Tuning a minibinder against a VRR-NUC domain-containing protein

The target is a VRR-NUC domain-containing protein from Lachnospiraceae bacterium MD335.

Target sequence: MNLRNMKRGEDTEQIKVMRWAAGAECRYPELRWLYHVPNGGSRDSAEAIKLKNMGVKRGVSDLCLPFPHGRYHGLYIEMKYGRNRTTKEQAEFLRDMSDAGHCVAVCHDAQSAAGLIEQYINLPENGLVSFSVLKEFSCFWDEDGICHIKLPGPFA

Starting binder sequence: HRYDSDVRKRLVRRLMRLQKVVNDPDASEDELEDAIEDLEEFLAENPDEDLSPQLRAEVEAFLREID

The predicted pose of the binder on its target:
């Protein structure tokens, strides 16, 4: 599968997360403000320069829920598909956000992202996300110390 | 970025070793105990100023969950 097909898979999973969030607003009103940060793309040079000057930054995670829960200040999720890994810039952003007190993860499918978001919203005061409680998913730390969450079994 | 990147890398290496042992159905109890002790000793030897408090807390929670 080439890079364009992997990006389409990531986009599809992200759209599923947003559809789930829209349906879940009746239970969790704050999901109205789960938002995507567009992080530049293959655009002409003039548009790319303008977006950079307006503050677009490489590596900023795909999804943000800007509400504190548990002991965290907010939640950042990098969406991936299949065996895709974070870029250097993506890993740096997640690391810096974690060090600043945010919950961070790389999610390889819509179901794991929705599961993480739901656990996050339901955290007790001073609670931490528990990866053993996400037992319907596979969870692992990568070489950058960032947790990855996916459906059990082989990568898609 | 005020935390020591080398300390972080060494922590992560120990965490990944423990994770591998926890997920290995054939791992012995001694292998699990060794990996836990190695990680716990590393955490005790490295002060909070060198290692992110949040990463430390999450690793410590993971250690409690596998106990």
């Amino acid at each position: 599968m080439n890079l364009r097909n992997m990006k389409r898979g990531e986009d599809t999973e992200q759209i599923k997360v947003m559809r789930w969030a829209a349906g879940a607003e009746c239970r969790y009103p704050e999901l109205r403000w789960l938002y995507h940060v567009p992080n530049g793309g293959s655009r002409d040079s003039a548009e790319a320069i303008k977006l950079k000057n307006m503050g677009v930054k490489r590596g900023v995670s795909d999804l943000c829920l800007p509400f504190p829960h548990g002991r965290y200040h907010g939640l950042y999720i990098e969406m991936k598909y299949g065996r895709n890994r974070t870029t250097k810039e993506q890993a740096e952003f997640l690391r810096d956000m974690s060090d600043a007190g945010h919950c961070v993860a790389v999610c390889h499918d819509a179901q794991s992202a929705a599961g993480l978001i739901e656990q996050y919203i339901n955290l007790p005061e001073n609670g931490l996300v528990s990866f053993s409680v996400l037992k319907e998913f596979s969870c692992f730390w990568d070489e950058d110390g960032i947790c990855h969450i996916k459906l059990p079994g082989p990568f898609a | 970025h005020r935390y020591d990147s080398d300390v972080r890398k060494r922590l992560v290496r120990r965490l990944m070793r423990l994770q591998k042992v926890v997920n290995d159905p054939d791992a012995s109890e001694d292998e699990l105990e060794d990996a836990i002790e190695d990680l716990e000793e590393f955490l005790a030897e490295n002060p909070d100023e060198d290692l992110s408090p949040q990463l430390r807390a999450e690793v410590e929670a993971f250690l409690r969950e596998i106990d």

All structures and changes in binding described here come from prediction, not measurement.

The first design combines S52T, in a binder loop, with E65K, in helix 3, and gives a large predicted loss. In the starting binder, S52 hydrogen-bonds to the target's D99, and E65 to its S130 and S132. Lysine cannot accept hydrogen bonds from serines as glutamate can, which may matter, but the variant has no reliable modelled pose and neither swap is tested alone. The starting binder remains the baseline.

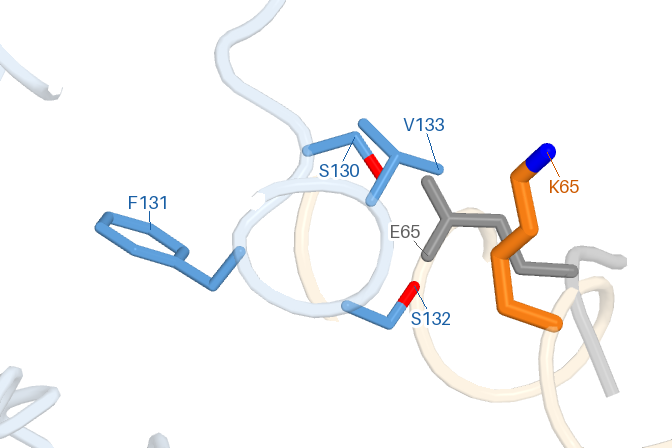
E65K near target S130 and S132, with the old side chain in gray, the new one in orange and target residues in blue. The close-ups each come from a single predicted structure, whose polar contacts are dashed; the description keeps to bonds found in a majority of the models.

Q19N, in helix 1, brings a predicted loss. Glutamine rests against the target's F140 and hydrogen-bonds to the backbone of W141. Asparagine, one carbon shorter, keeps the first contact but drops the bond, which may explain the result in this setting. The baseline stands.

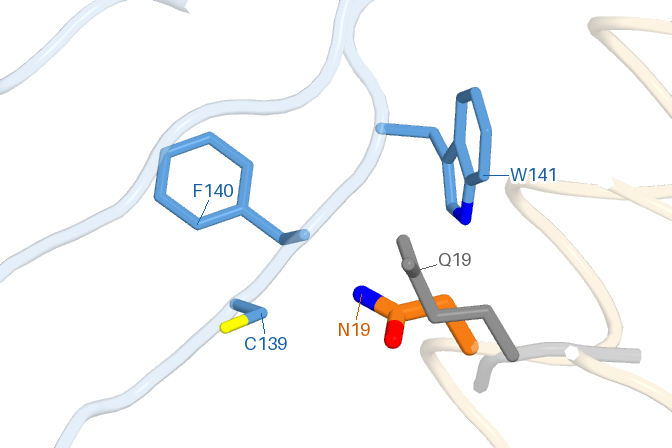
Q19N beside target C139, F140 and W141.

Pairing V12G in helix 1 with F62Y in helix 3 yields a predicted gain. Valine lay against the target's E143 and G145, whereas glycine only grazes that loop; tyrosine covers target W141 as phenylalanine did. Elsewhere, binder R8 adds contacts with target S98 and D144 and eases away from the like-charged R95, although binder S52 and Q54 each lose a hydrogen bond. Less bulk at 12 may let the helix settle better, but the credit cannot be divided. This becomes the baseline.

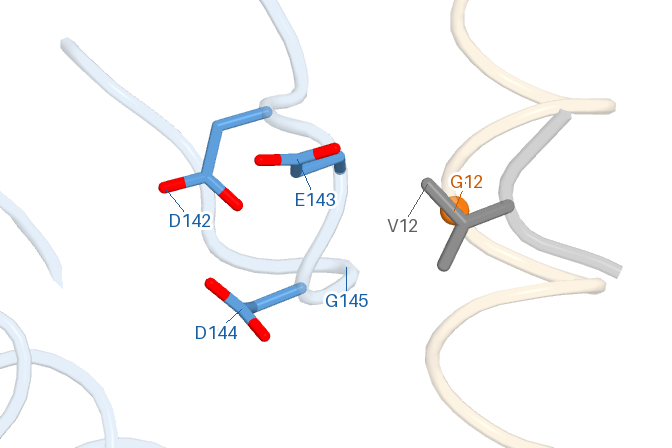
V12G facing the target stretch from D142 to G145.

K9R, in helix 1, leaves predicted binding about the same. Both side chains form a salt bridge with the target's D144, and arginine also comes near the positive R95. It appears to offer no net advantage here and is not kept.

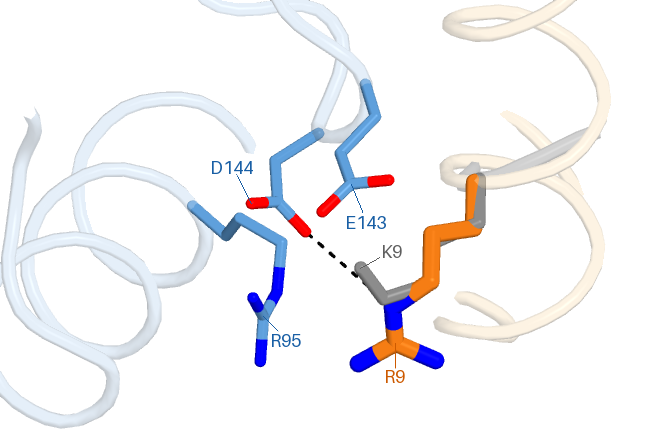
K9R with target R95, E143 and D144.

A large predicted loss follows from Y3Q, in the binder's opening loop, together with M16Q in helix 1. Tyrosine leaned on the target's D99, while glutamine finds no lasting partner. Q16 retains methionine's contacts with target D142 and E143 and adds a hydrogen bond to the W141 backbone. That bond may not repay the loss of a ring and a greasy side chain. The baseline is unchanged.

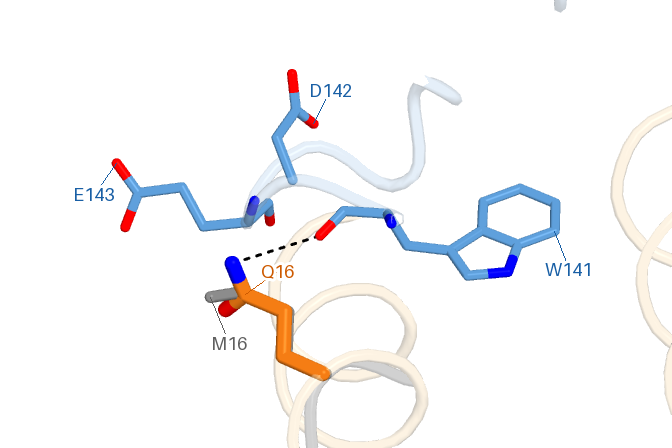
M16Q next to target W141, D142 and E143.

R8F in helix 1, with A61K in helix 3, produces a large predicted loss. A61 had no stable contact, but R8 forms a salt bridge with the target's D99 and hydrogen-bonds to S98 and the backbone of D144 and G145. Phenylalanine can do none of this, making it the likelier cause, though no trustworthy pose emerges. Both swaps are dropped.

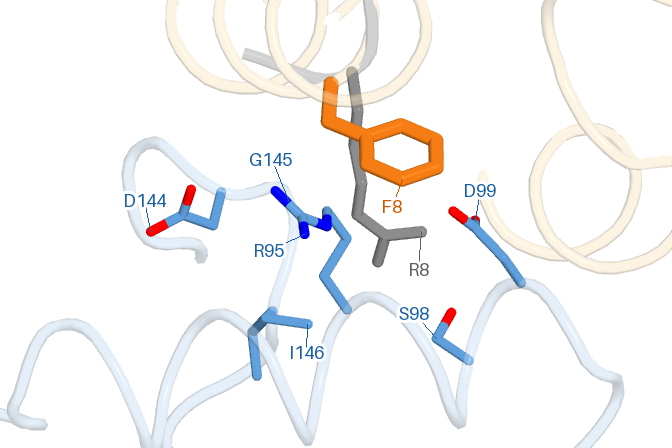
R8F, overlaid on the earlier design's pose, among target R95, S98, D99, D144 and G145.

The next design carries Y3H, M16Q and the helix 3 swaps A57Q and E65Y, and the predicted loss is large. H3 still touches the target's D99, Q16 again bonds to the W141 backbone, and Q57 gains a hydrogen bond to target R71. Y65 lies against target S132 but lacks glutamate's bonds to both serines. That change and the recurring M16Q are plausible causes, and the baseline holds.

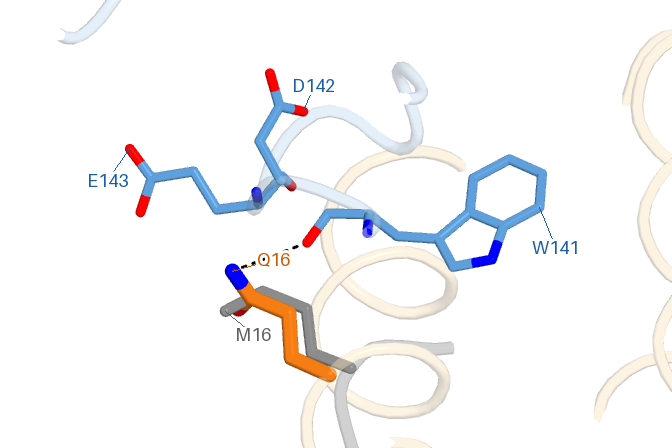
M16Q with target W141, D142 and E143.

On its own, R8F also gives a large predicted loss. The ring sits against the target's R95 and D99, but arginine's salt bridge and hydrogen bonds are gone. This swap is thus enough to do the damage, suggesting that a site lined with an acid and backbone carbonyls needs a charged hydrogen-bond donor. The baseline keeps R8.

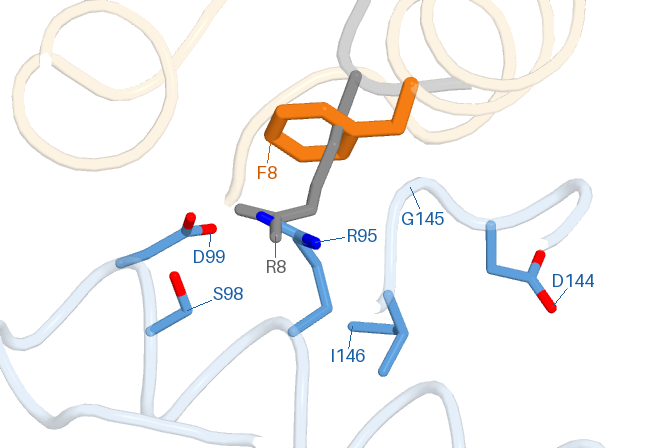
R8F amid target R95, S98, D99, D144 and G145.

Combining R8E with Y62R leads to a large predicted loss. Glutamate would put a negative charge where arginine paired with the target's D99, and R62 removes the ring that lay on target W141. Either could be costly, but the pose is too uncertain to show new contacts. Neither is retained.

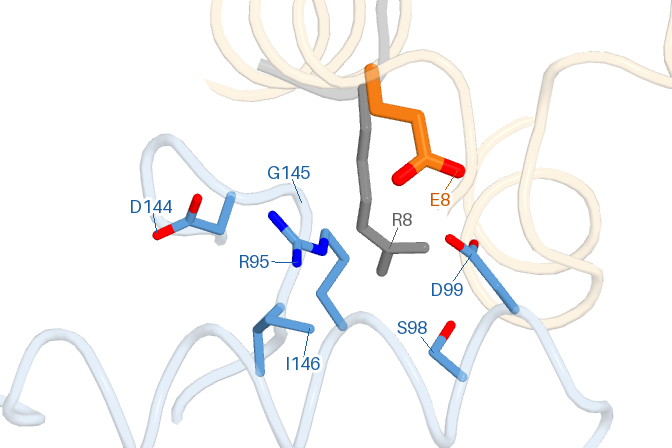
R8E, placed on the earlier design's pose, near target R95, S98, D99 and D144.

Q19N returns, now alongside G12 and Y62, and gives a predicted gain. This time asparagine keeps both the contact with the target's F140 and the hydrogen bond to the W141 backbone, while binder Y62 adds a contact with target S132. The intervening swaps may have brought that backbone within reach of a shorter amide, so a swap can be worth retesting when its surroundings change. This design is the new baseline.

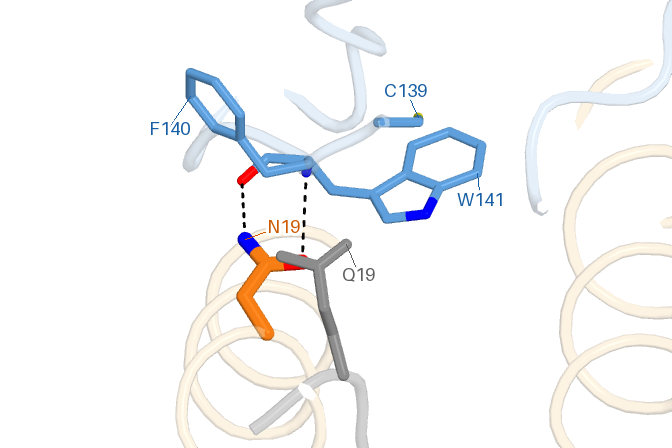
Q19N alongside target C139, F140 and W141.

With D4S in the opening loop, plus S5V, K9R and A61Q, the binder shows a predicted gain. Position 4 has no steady partner before or after. V5, early in helix 1, packs against the target's R95, and Q61 hydrogen-bonds to the backbone of target V129, where serine and alanine had no lasting contacts. R9 bridges to both E143 and D144 of the target, though it remains near R95. K9R alone was neutral earlier, and no single swap can claim this result. All four enter the baseline.

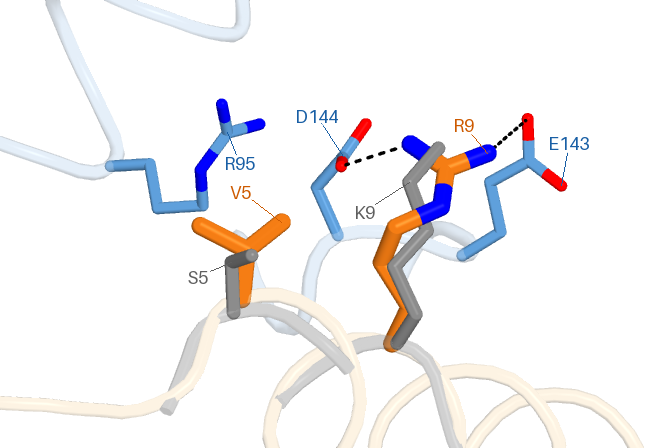
K9R and S5V with target R95, E143 and D144.

H1K, G12H, S52N and Y62I together cause a large predicted loss. Position 1, at the binder's tip, only skims the target either way, and N52 adds hydrogen bonds to target S98 and D99. H12 presses on target W141 and G145, while I62 lacks tyrosine's contact with target F131. Binder R8 also loses its hold on target D144, so added bulk at 12 may be displacing helix 1. The baseline stays.

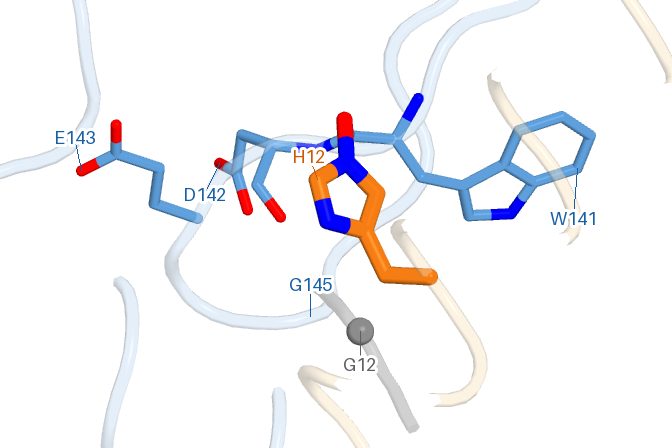
G12H by target W141, D142, E143 and G145.

For the helix 3 swaps P53V, L55A, Q61E and E65V, the result is a large predicted loss. Positions 53 and 55 hardly meet the target, although shrinking leucine could weaken the binder's own core. E61 gives up the hydrogen bond to the target's V129 backbone, and V65 touches target S130 and S132 without bonding to them. These missing polar links may contribute. The design is set aside.

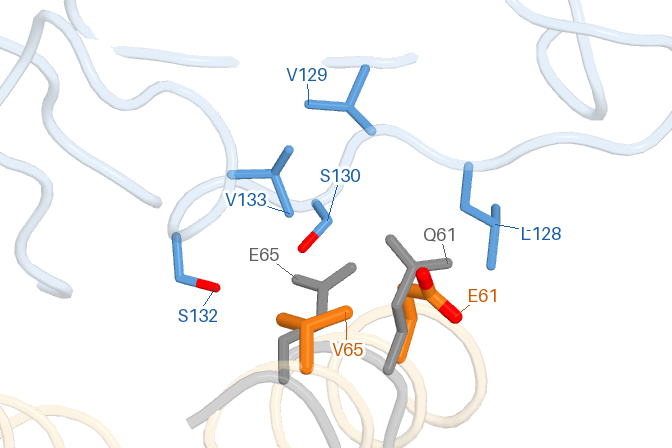
E65V and Q61E near target V129, S130 and S132.

V5I makes no real difference to predicted binding. Isoleucine packs against the target's R95 just as valine does, so the extra carbon seems to add little. Valine stays in the baseline.

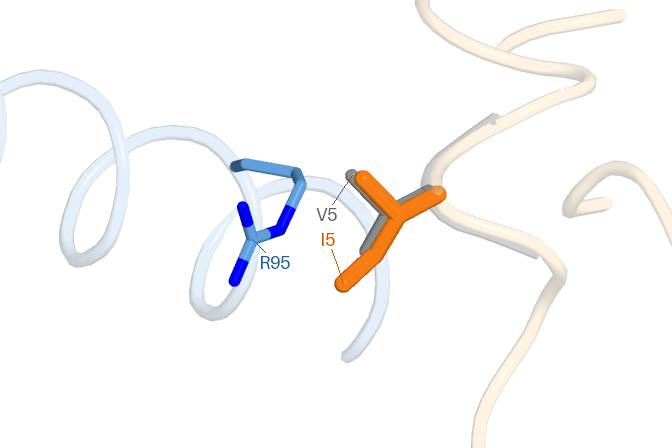
V5I beside target R95.

Shortening a helix 1 side chain with L15V gives a predicted loss. Valine still touches the target's W141, but binder N19 loses its backbone hydrogen bond and binder Y62 its contact with target F131. Leucine's longer reach, and its better fit to a helix, probably help seat this whole patch. L15 is retained.

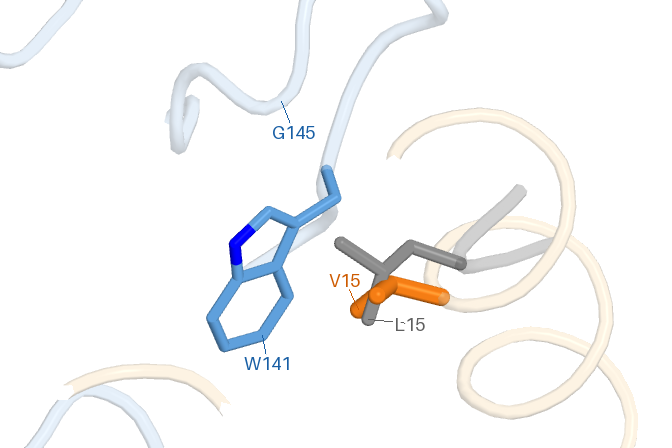
L15V with target W141 and G145.

Predicted binding holds about level with Q54Y, in helix 3. Glutamine lies on the target's Y72 and G101 and hydrogen-bonds to the backbone of S98 and H102. Tyrosine instead bonds to target H73 and rests on A100 and G101. One set of contacts apparently substitutes for the other, and the baseline keeps Q54.

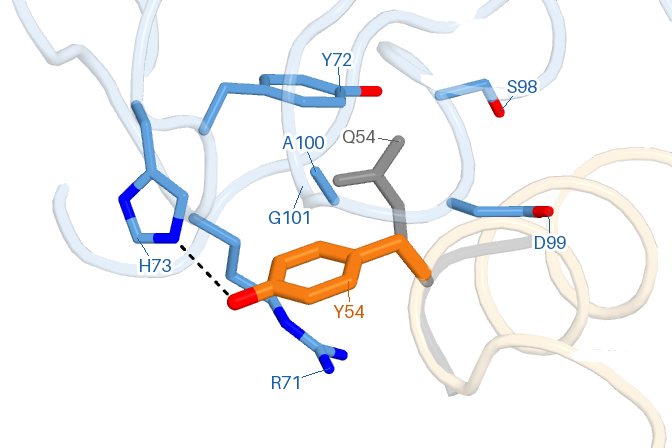
Q54Y among target Y72, H73, S98, A100 and G101.

G12P results in a large predicted loss. Proline pushes against the target's E143, D144 and G145, where glycine left room, and binder R8 loses its hydrogen bond to target S98. Proline also tends to kink a helix, so both crowding and distortion could be at work. The baseline keeps glycine.

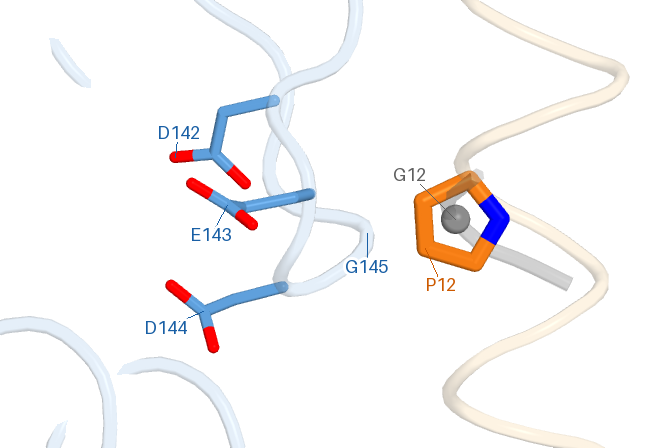
G12P facing target E143, D144 and G145.

Y3H with R9V comes out as a predicted loss. Histidine preserves the contact with the target's D99, but valine scarcely reaches target E143 and D144, and both of arginine's salt bridges vanish. Losing that charge is a likely explanation, though Y3H may share the blame. Neither swap is adopted.

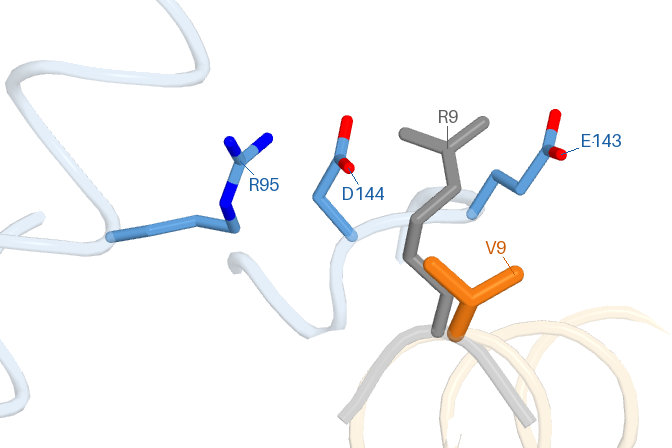
R9V near target R95, E143 and D144.

The best design overall carries D4S, S5V, K9R, V12G, Q19N, A61Q and F62Y. It shows a large predicted gain over the starting binder, with a confidently modelled interface.

Final binder sequence: HRYSVDVRRRLGRRLMRLNKVVNDPDASEDELEDAIEDLEEFLAENPDEDLSPQLRAEVEQYLREID

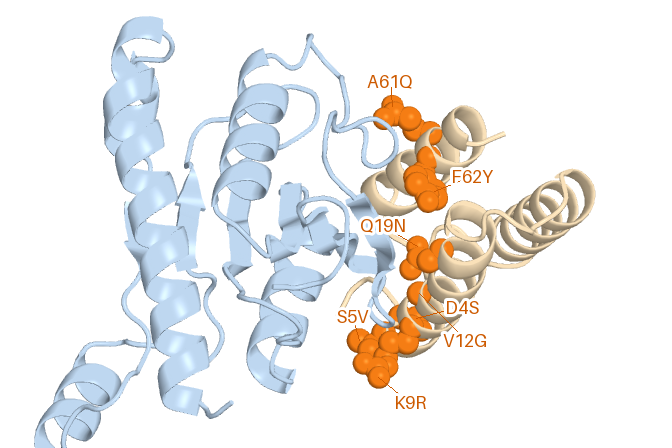
The final complex, with the target in pale blue, the binder in pale orange and side chains that differ from the start as orange spheres.

Against this target, the predictions favor positive charge on helix 1: arginine at binder position 8 to engage the target's S98, D99 and the D144–G145 backbone, and arginine or lysine at 9 for its acidic loop. They favor glycine at 12, where that loop comes close. Around target W141, the preferred binder residues are leucine at 15, an aromatic ring at 62 and an amide at 19 that can reach the backbone. On helix 3, the best design uses Q61 and E65 to hydrogen-bond with the target's V129, S130 and S132. Binder position 5 accepts valine or isoleucine, and 54 glutamine or tyrosine.

The clearest things to avoid, by these predictions, are phenylalanine at 8, proline at 12 and valine at 15. Binder Y3, M16 and E65 also seem worth preserving, although they were only changed in combination with other swaps.